Mutating a minibinder against an AbrB family regulator

The target is a bacterial AbrB family transcriptional regulator.

Target sequence: MPFKIEELVSGKENGQEVNVDGFSLPVSALKKLMQDGYINLQVYKDNKTFSLWGKNCTACFTEKQIRERA

Starting binder sequence: ENAGERLLKGVKKDAEKILGRELSNEEFHKAFDEAMEIILKDPNSEAYKIYRKMVDEGDDSISDKELKIMIKDFVKETVKIIKANQ

Predicted complex (target, then binder):
């Protein structure tokens, strides 16, 4: 079941990280992904990858690719 | 575009062509996420092996031919799941 990125970052500051299904992800990176239109985040735990999508965007990212957005 | 973006866009486009209709990203991802779990549980599948190569060795490690093989297998599973839900 996907996470809502807005809920993950709600009330958080850019210098913080949040736990997403066992992965620590930067709030600043998630906020930048929201700016690009991403709404949903699905974790593939065994493969350490993430599917992200919104109304007009879809992608599969590694943790490193997410962190590079920070 | 990285390989993960090309994968998702390619799978969605080819699935829409087979189904004869457009898919919202919501409908697509419900099916694709299930297809991903099926493919990732089959370590003998060529799509799984290529997916692991992309993740472990990086985007630039896979060829256009390998990407097309991955897309084909993901499309097959994604369409199967969408048809089962209709």
């Amino acid at each position: 079941m996907p996470f809502k990125i807005e809920e993950l970052v709600s009330g958080k500051e850019n210098g913080q990280e949040v736990n997403v299904d066992g992965f620590s992800l930067p709030v600043s990176a998630l906020k930048k992904l929201m700016q690009d239109g991403y709404i949903n985040l699905q974790v593939y735990k065994d493969n350490k990858t993430f599917s992200l999508w919104g109304k007009n965007c879809t992608a599969c990212f590694t943790e490193k690719q997410i962190r590079e957005r920070a | 575009e990285n390989a993960g973006e090309r994968l998702l866009k390619g799978v969605k486009k080819d699935a829409e062509k087979i189904l004869g209709r457009e898919l919202s990203n919501e409908e697509f991802h419900k099916a694709f996420d299930e297809a991903m779990e099926i493919i990732l549980k089959d370590p003998n599948s060529e799509a799984y092996k290529i997916y692991r190569k992309m993740v472990d060795e990086g985007d630039d490690s896979i060829s256009d031919k390998e990407l097309k093989i991955m897309i084909k297998d993901f499309v097959k599973e994604t369409v199967k799941i969408i048809k089962a839900n209709q």

All structures and binding effects described here are computed predictions, not laboratory measurements.

1. Problem: Leu40, in the binder's second helix, rests against target Asn47. What does Leu40 to Gln do? Solution: It is expected to help, and this mutant becomes the running best. Gln40 hydrogen bonds to Asn47, suggesting that an amide suits this polar partner better than a hydrocarbon does. Binder Arg52 loses a hydrogen bond to Asn47, while binder Asn25 and Phe32 gain contact with target Trp53 and Tyr44, respectively.

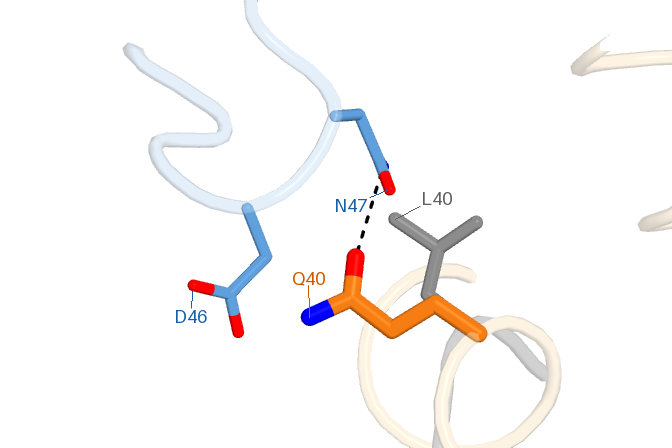
Leu40 to Gln, with the old side chain in gray, the new one in orange, and target Asp46 and Asn47 in blue. Here and below, any dashes link polar atoms that lie close in one sampled model; the discussion ignores those that don't recur across predictions.

2. Problem: Binder Leu8, in the first helix, lies against target Thr58, Ala59 and Cys60. Binder Asn25, in the second, touches target Trp53 and hydrogen bonds to the backbone of Gly54, Lys55 and Cys57. How does Leu8 to Phe with Asn25 to Asp fare? Solution: Predicted binding is far weaker, and the binder cannot be placed reliably. Aspartate lacks asparagine's hydrogen bond donor and phenylalanine may crowd the target strand, so either could be responsible.

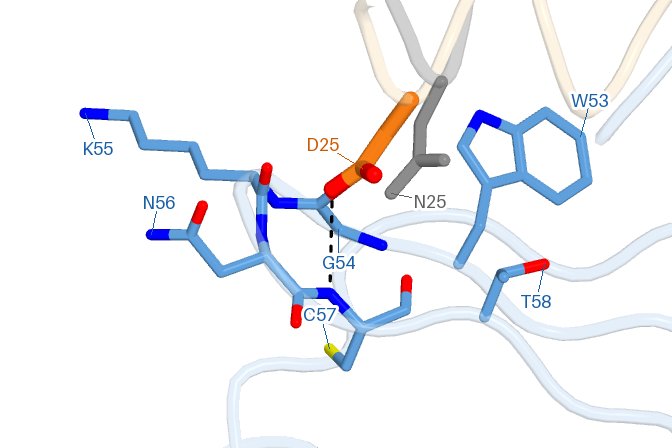
Asn25 to Asp, beside the target stretch from Trp53 to Thr58.

3. Problem: Asp33, in the binder's second helix, touches target Gln42 and Tyr44, hydrogen bonding to the latter. Asp59, in a binder loop, hydrogen bonds to target Gln65. What follows from Asp33 to Ser with Asp59 to Asn? Solution: The pair is predicted to be severely damaging. No dependable complex emerges. Both mutations remove a hydrogen-bonding carboxylate, but this mutant cannot separate their effects.

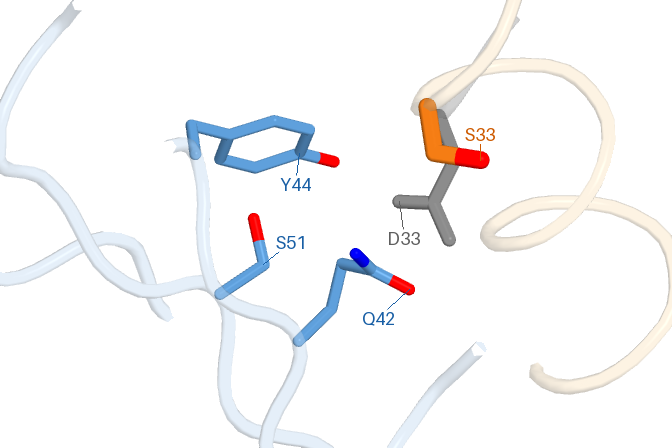
Asp33 to Ser, with target Gln42, Tyr44 and Ser51.

4. Problem: Binder His29, in the second helix, touches target Trp53 and Thr58 and hydrogen bonds to Thr58. Binder Val55, in the third, meets target Thr49 and Thr62. What about His29 to Met with Val55 to Gln? Solution: This is computed to be highly unfavorable, leaving the binding geometry uncertain. Losing histidine's ring and hydrogen bond is a plausible cause, though Gln55 may contribute.

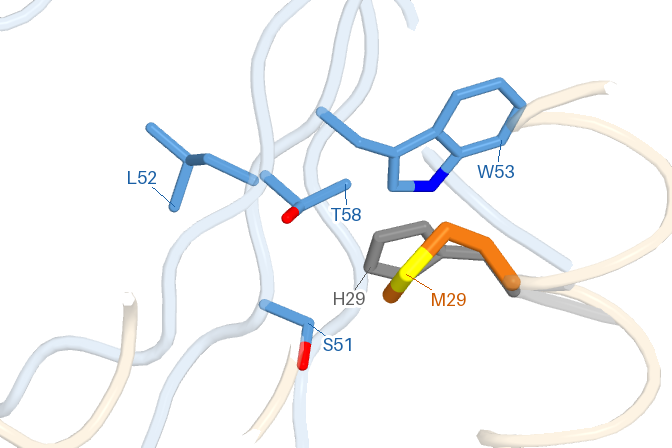
His29 to Met, near target Ser51, Leu52, Trp53 and Thr58.

5. Problem: Binder Asp33 contacts target Gln42 and hydrogen bonds to Tyr44. What does Asp33 to Ser do alone? Solution: It is expected to hurt. Ser33 still touches Tyr44 but loses the hydrogen bond and the Gln42 contact, probably because it is too short to stand in for the carboxylate.

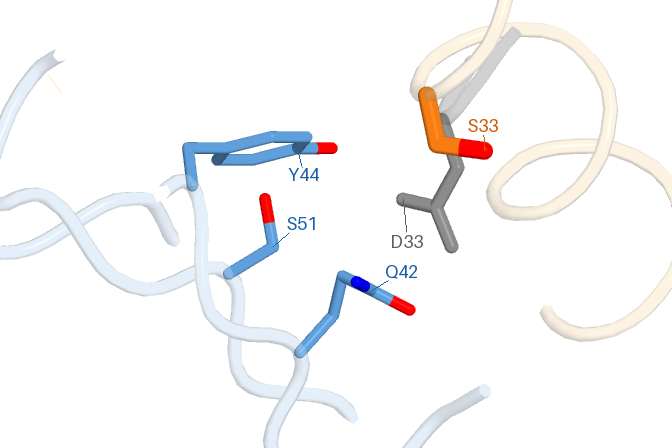
Target Gln42, Tyr44 and Ser51 around the Asp33 to Ser mutation.

6. Problem: Phe32, in the binder's second helix, leans on target Tyr44. What is the effect of Phe32 to Lys? Solution: It is predicted to diminish binding sharply. The mutant has no reliable docked arrangement, perhaps because a flexible, charged chain is costly where a nonpolar ring sat against tyrosine.

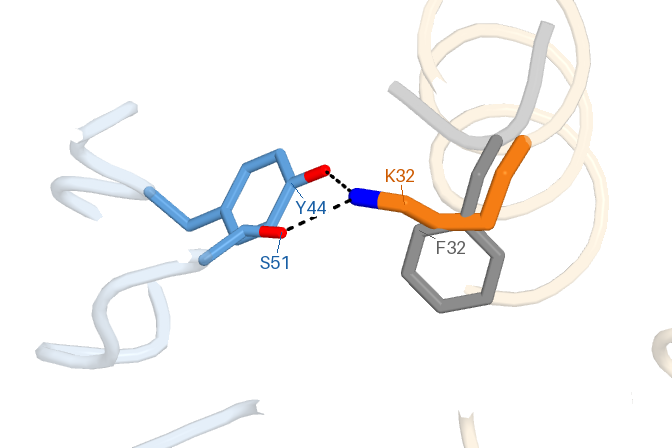
Phe32 to Lys, with target Tyr44 and Ser51.

7. Problem: Leu7 and Ala15, in the binder's first helix, make no lasting contact with the target. What happens with Leu7 to Phe and Ala15 to Ser? Solution: The pair is predicted to be advantageous, and both join the running best. Phe7 reaches target Cys60, as binder Phe32 now does, while Ser15 still has no regular partner. Binder Tyr51 lets go of target Asn47 and Cys60, and binder Asn2 of target Phe61. The new ring is the likelier contributor, although this mutant does not isolate it.

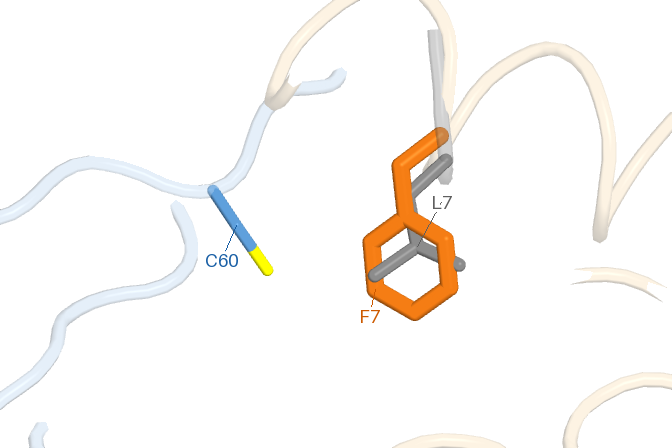
Leu7 to Phe, beside target Cys60.

8. Problem: Binder Phe32 now touches both Tyr44 and Cys60 of the target. How does Phe32 to Met compare? Solution: Predicted binding is much weaker, with no trustworthy placement of the binder. Since uncharged methionine fares poorly too, the position seems to need the ring's shape as well as its nonpolar character.

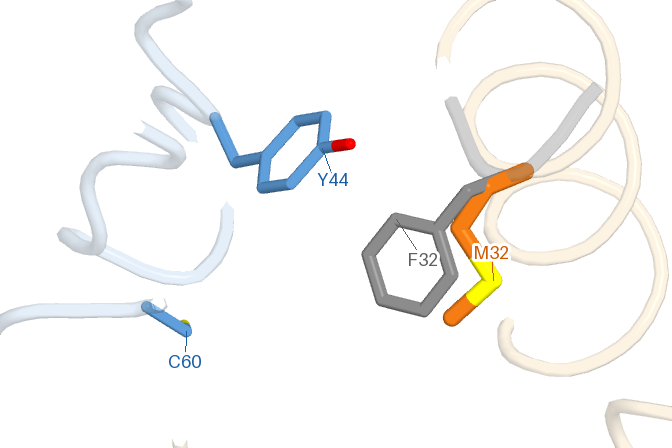
Phe32 to Met, with target Tyr44 and Cys60.

9. Problem: Tyr51, in the binder's third helix, touches and hydrogen bonds to target Thr49. What does Tyr51 to Ile bring? Solution: It is predicted to boost binding greatly and enters the running best. Ile51 sits against target Asn47 instead. Binder Asn2, Met54 and Asp59 gain packing with target Phe61, Thr62 and Gln65, respectively, while binder Phe32, Arg52 and Val55 give up interactions with target Cys60, Asn47 and Thr49. A compact, branched side chain may let the whole interface settle differently, outweighing the lost hydrogen bond.

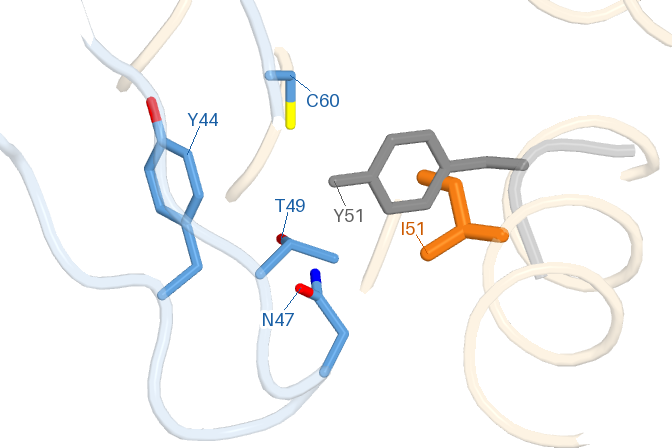
Tyr51 to Ile, among target Tyr44, Asn47, Thr49 and Cys60.

10. Problem: Glu26, in the binder's second helix, lies against target Trp53. What comes of Glu26 to Trp? Solution: It is predicted to be tolerated, with essentially no change, so the running best keeps Glu26. Trp26 touches the same target residue, suggesting that this contact depends little on charge or aromaticity.

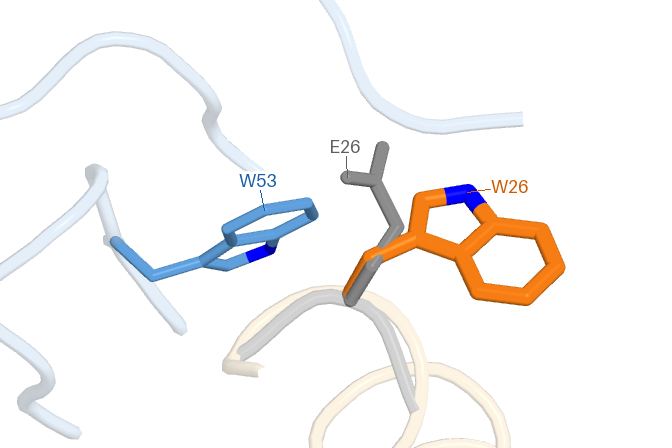
Glu26 to Trp, next to target Trp53.

11. Problem: Binder Val55 now only grazes target Asn47, Lys48, Thr49 and Thr62. What is the result of Val55 to Ala? Solution: The mutation is computed to be unfavorable. Ala55 skims the same residues, so its own contacts do not explain the result. Binder Arg52 gains interactions with target Asp46 and Asn47, but binder Asn2 loses target Phe61 and binder Glu5 loses its hydrogen bond to target Tyr38, possibly reflecting a shift of the binder.

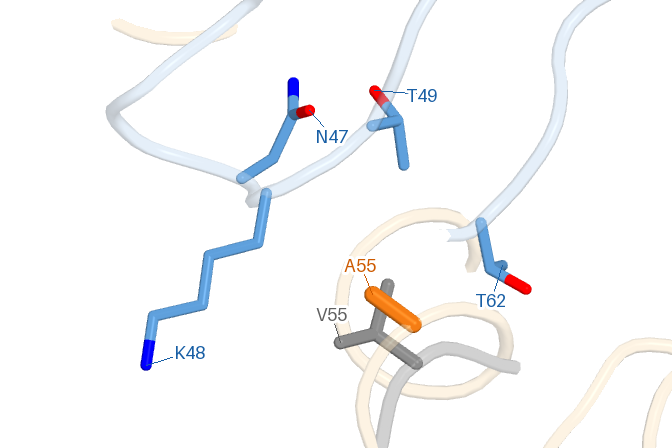
Val55 to Ala, with target Asn47, Lys48, Thr49 and Thr62.

12. Problem: Binder Leu8 covers target Thr58, Ala59 and Cys60, and binder Glu26 touches target Trp53. How does Leu8 to Tyr with Glu26 to Asp turn out? Solution: The combination is expected to hurt badly. Tyr8 adds contact with target Ser51 and Asp26 hydrogen bonds to Trp53, but binder His29 loses its hydrogen bond to target Thr58, and binder Phe32 leaves target Tyr44. The bulky tyrosine may displace these neighbors, though Asp26 cannot be ruled out.

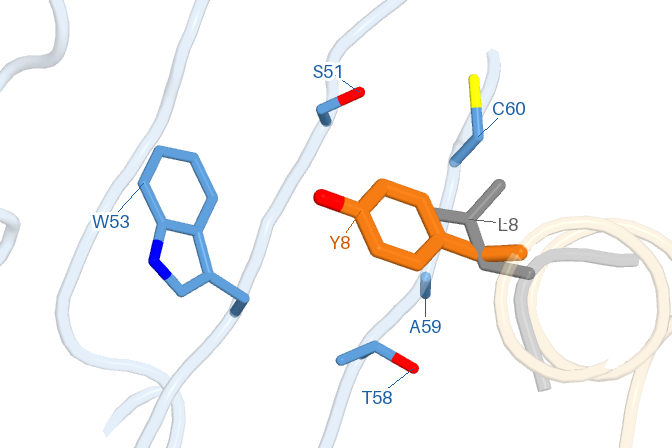
Leu8 to Tyr, facing target Ser51, Trp53, Thr58, Ala59 and Cys60.

13. Problem: Binder Ile51 contacts target Asn47, and binder Val55 brushes target Asn47, Lys48, Thr49 and Thr62. What about Ile51 to His with Val55 to Ala? Solution: Predicted binding is far weaker. His51 touches Asn47 and Thr49, and Ala55 stays peripheral, while binder Asn2, Glu5 and Phe7 lose interactions with target Phe61, Tyr38 and Cys60. Ala55 alone is less costly, so histidine probably adds to the damage.

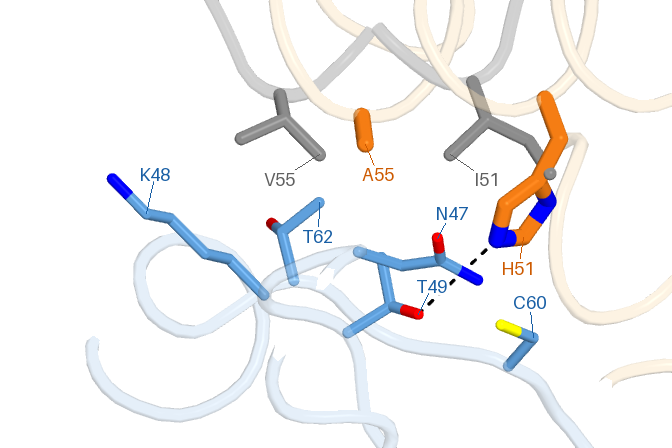
Ile51 to His and Val55 to Ala, with target Asn47, Lys48, Thr49, Cys60 and Thr62.

14. Problem: The binder's loop residue Asp59 touches and hydrogen bonds to target Gln65, but lies near the like charge of target Glu68. What does Asp59 to Tyr do? Solution: It is predicted to diminish binding. Tyr59 finds no consistent partner and binder Met54 leaves target Thr62, although binder Asp60 gains a salt bridge to target Lys64. The lost contacts apparently matter more than any relief from repulsion.

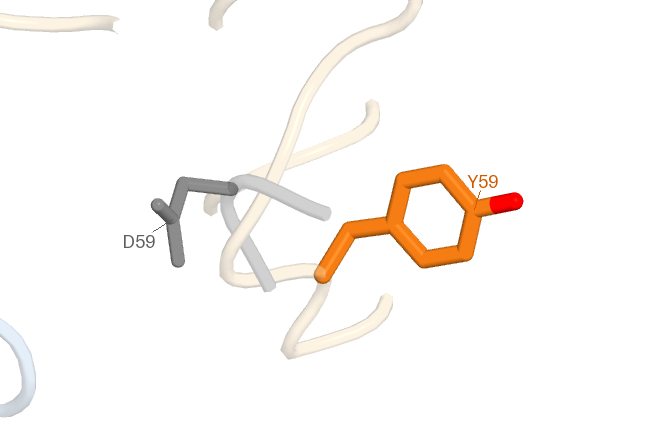
Asp59 to Tyr, with the old binder overlaid on the new pose and no target residue near enough to draw.

15. Problem: Binder Phe7 rests on target Cys60. How does Phe7 to Met fare? Solution: It is predicted to be very damaging. Met7 still reaches Cys60, but binder Glu5 loses its hydrogen bond to target Tyr38. The contacts only partly explain so large an effect; a rigid ring may seat the first helix better than methionine or the original leucine.

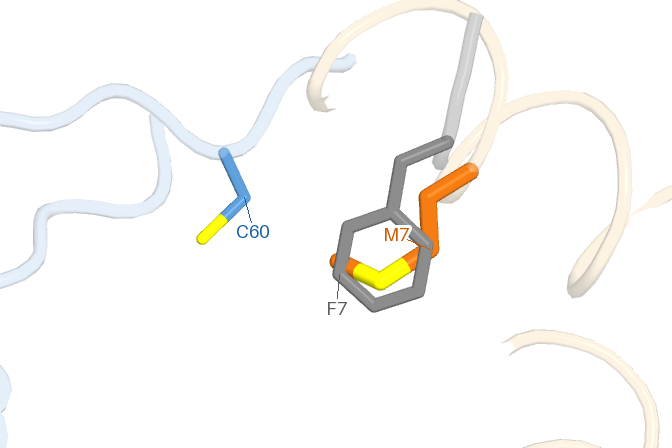
Phe7 to Met, beside target Cys60.

16. Problem: Binder Leu8 lies along target Thr58, Ala59 and Cys60, and binder Gln40 hydrogen bonds to target Asn47. What follows from Leu8 to Met with Gln40 to His? Solution: Predicted binding is about the same, and the running best stands. Met8 keeps leucine's contacts, while His40 retains the hydrogen bond and lies against target Asp46 and Asn47. Each seems to fill its predecessor's role, though opposing effects could cancel.

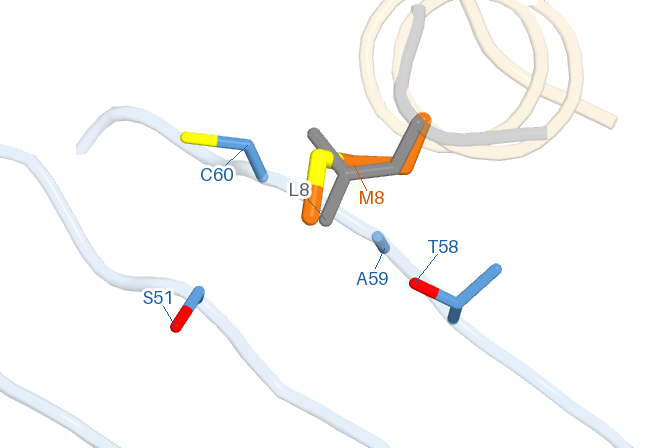
Leu8 to Met, with target Ser51, Thr58, Ala59 and Cys60.

17. Problem: Binder Ile51 sits against target Asn47. What is the effect of Ile51 to Phe? Solution: It is computed to be strongly unfavorable. Phe51 touches target Asn47, Thr49 and Cys60, but binder Phe7 loses Cys60, and binder Asn2 and Met54 lose target Phe61 and Thr62. As with tyrosine and histidine, a ring here seems to gain local contact at the expense of the wider fit.

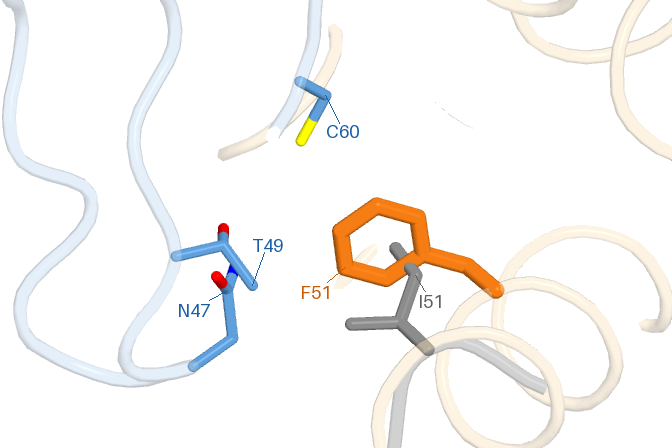
Ile51 to Phe, near target Asn47, Thr49 and Cys60.

18. Problem: Binder Asp33 touches and hydrogen bonds to target Tyr44, while binder Ile51 meets target Asn47. What happens with Asp33 to Gly and Ile51 to Phe? Solution: Together they are expected to hurt greatly. Gly33 hardly reaches Tyr44, Phe51 again takes over target Cys60 from binder Phe7, and binder Asn25 loses its hydrogen bond to the target's Lys55 backbone. Phe51 is very costly alone, so glycine's share is unclear.

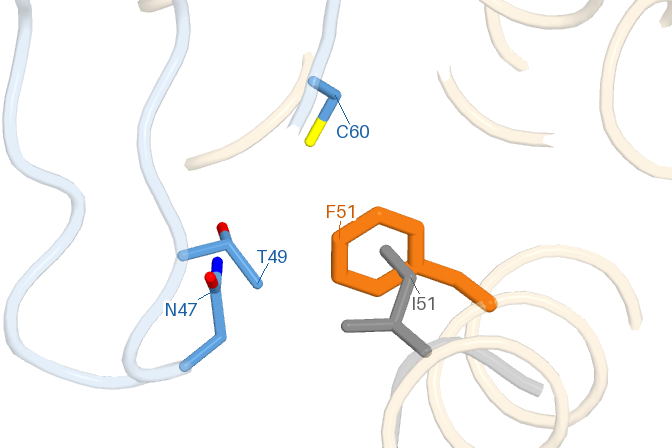
Target Asn47, Thr49 and Cys60 around the Ile51 to Phe mutation.

The best design overall is mutant 9, which carries Leu7 to Phe, Ala15 to Ser, Leu40 to Gln and Tyr51 to Ile. Its predicted binding is far stronger than that of the starting binder, and its interface is modelled with confidence.

Final binder sequence: ENAGERFLKGVKKDSEKILGRELSNEEFHKAFDEAMEIIQKDPNSEAYKIIRKMVDEGDDSISDKELKIMIKDFVKETVKIIKANQ

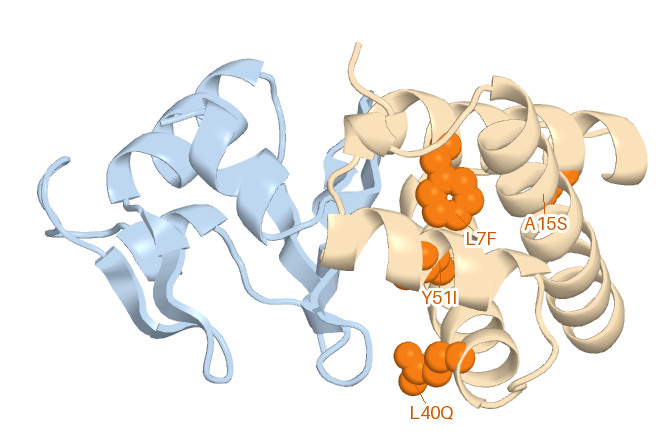
The final complex, with the target in pale blue, the binder in pale orange, and side chains that differ from the start as orange spheres.

The predictions favor a binder that covers the target strand from Thr58 to Cys60 with nonpolar side chains: phenylalanine at binder position 7, and leucine or perhaps methionine at 8. On the second helix, they favor a ring at 32 and a hydrogen-bonding aspartate at 33, both against target Tyr44, and a hydrogen-bonding partner for target Asn47 at 40, such as glutamine or perhaps histidine. Binder Asn25 and His29 appear worth keeping for their hydrogen bonds to the target's backbone and Thr58, although neither is mutated alone. Further along the binder, the preferences are isoleucine at 51, valine over alanine at 55, and aspartate at 59 to reach target Gln65.

The predictions argue against aromatic rings at binder position 51, methionine at 7 or 32, lysine at 32, serine at 33 and tyrosine at 59. Rings at position 8 are also suspect, on the evidence of paired mutations only. On this target, a side chain that touches more residues can still weaken predicted binding, apparently by unseating its neighbors.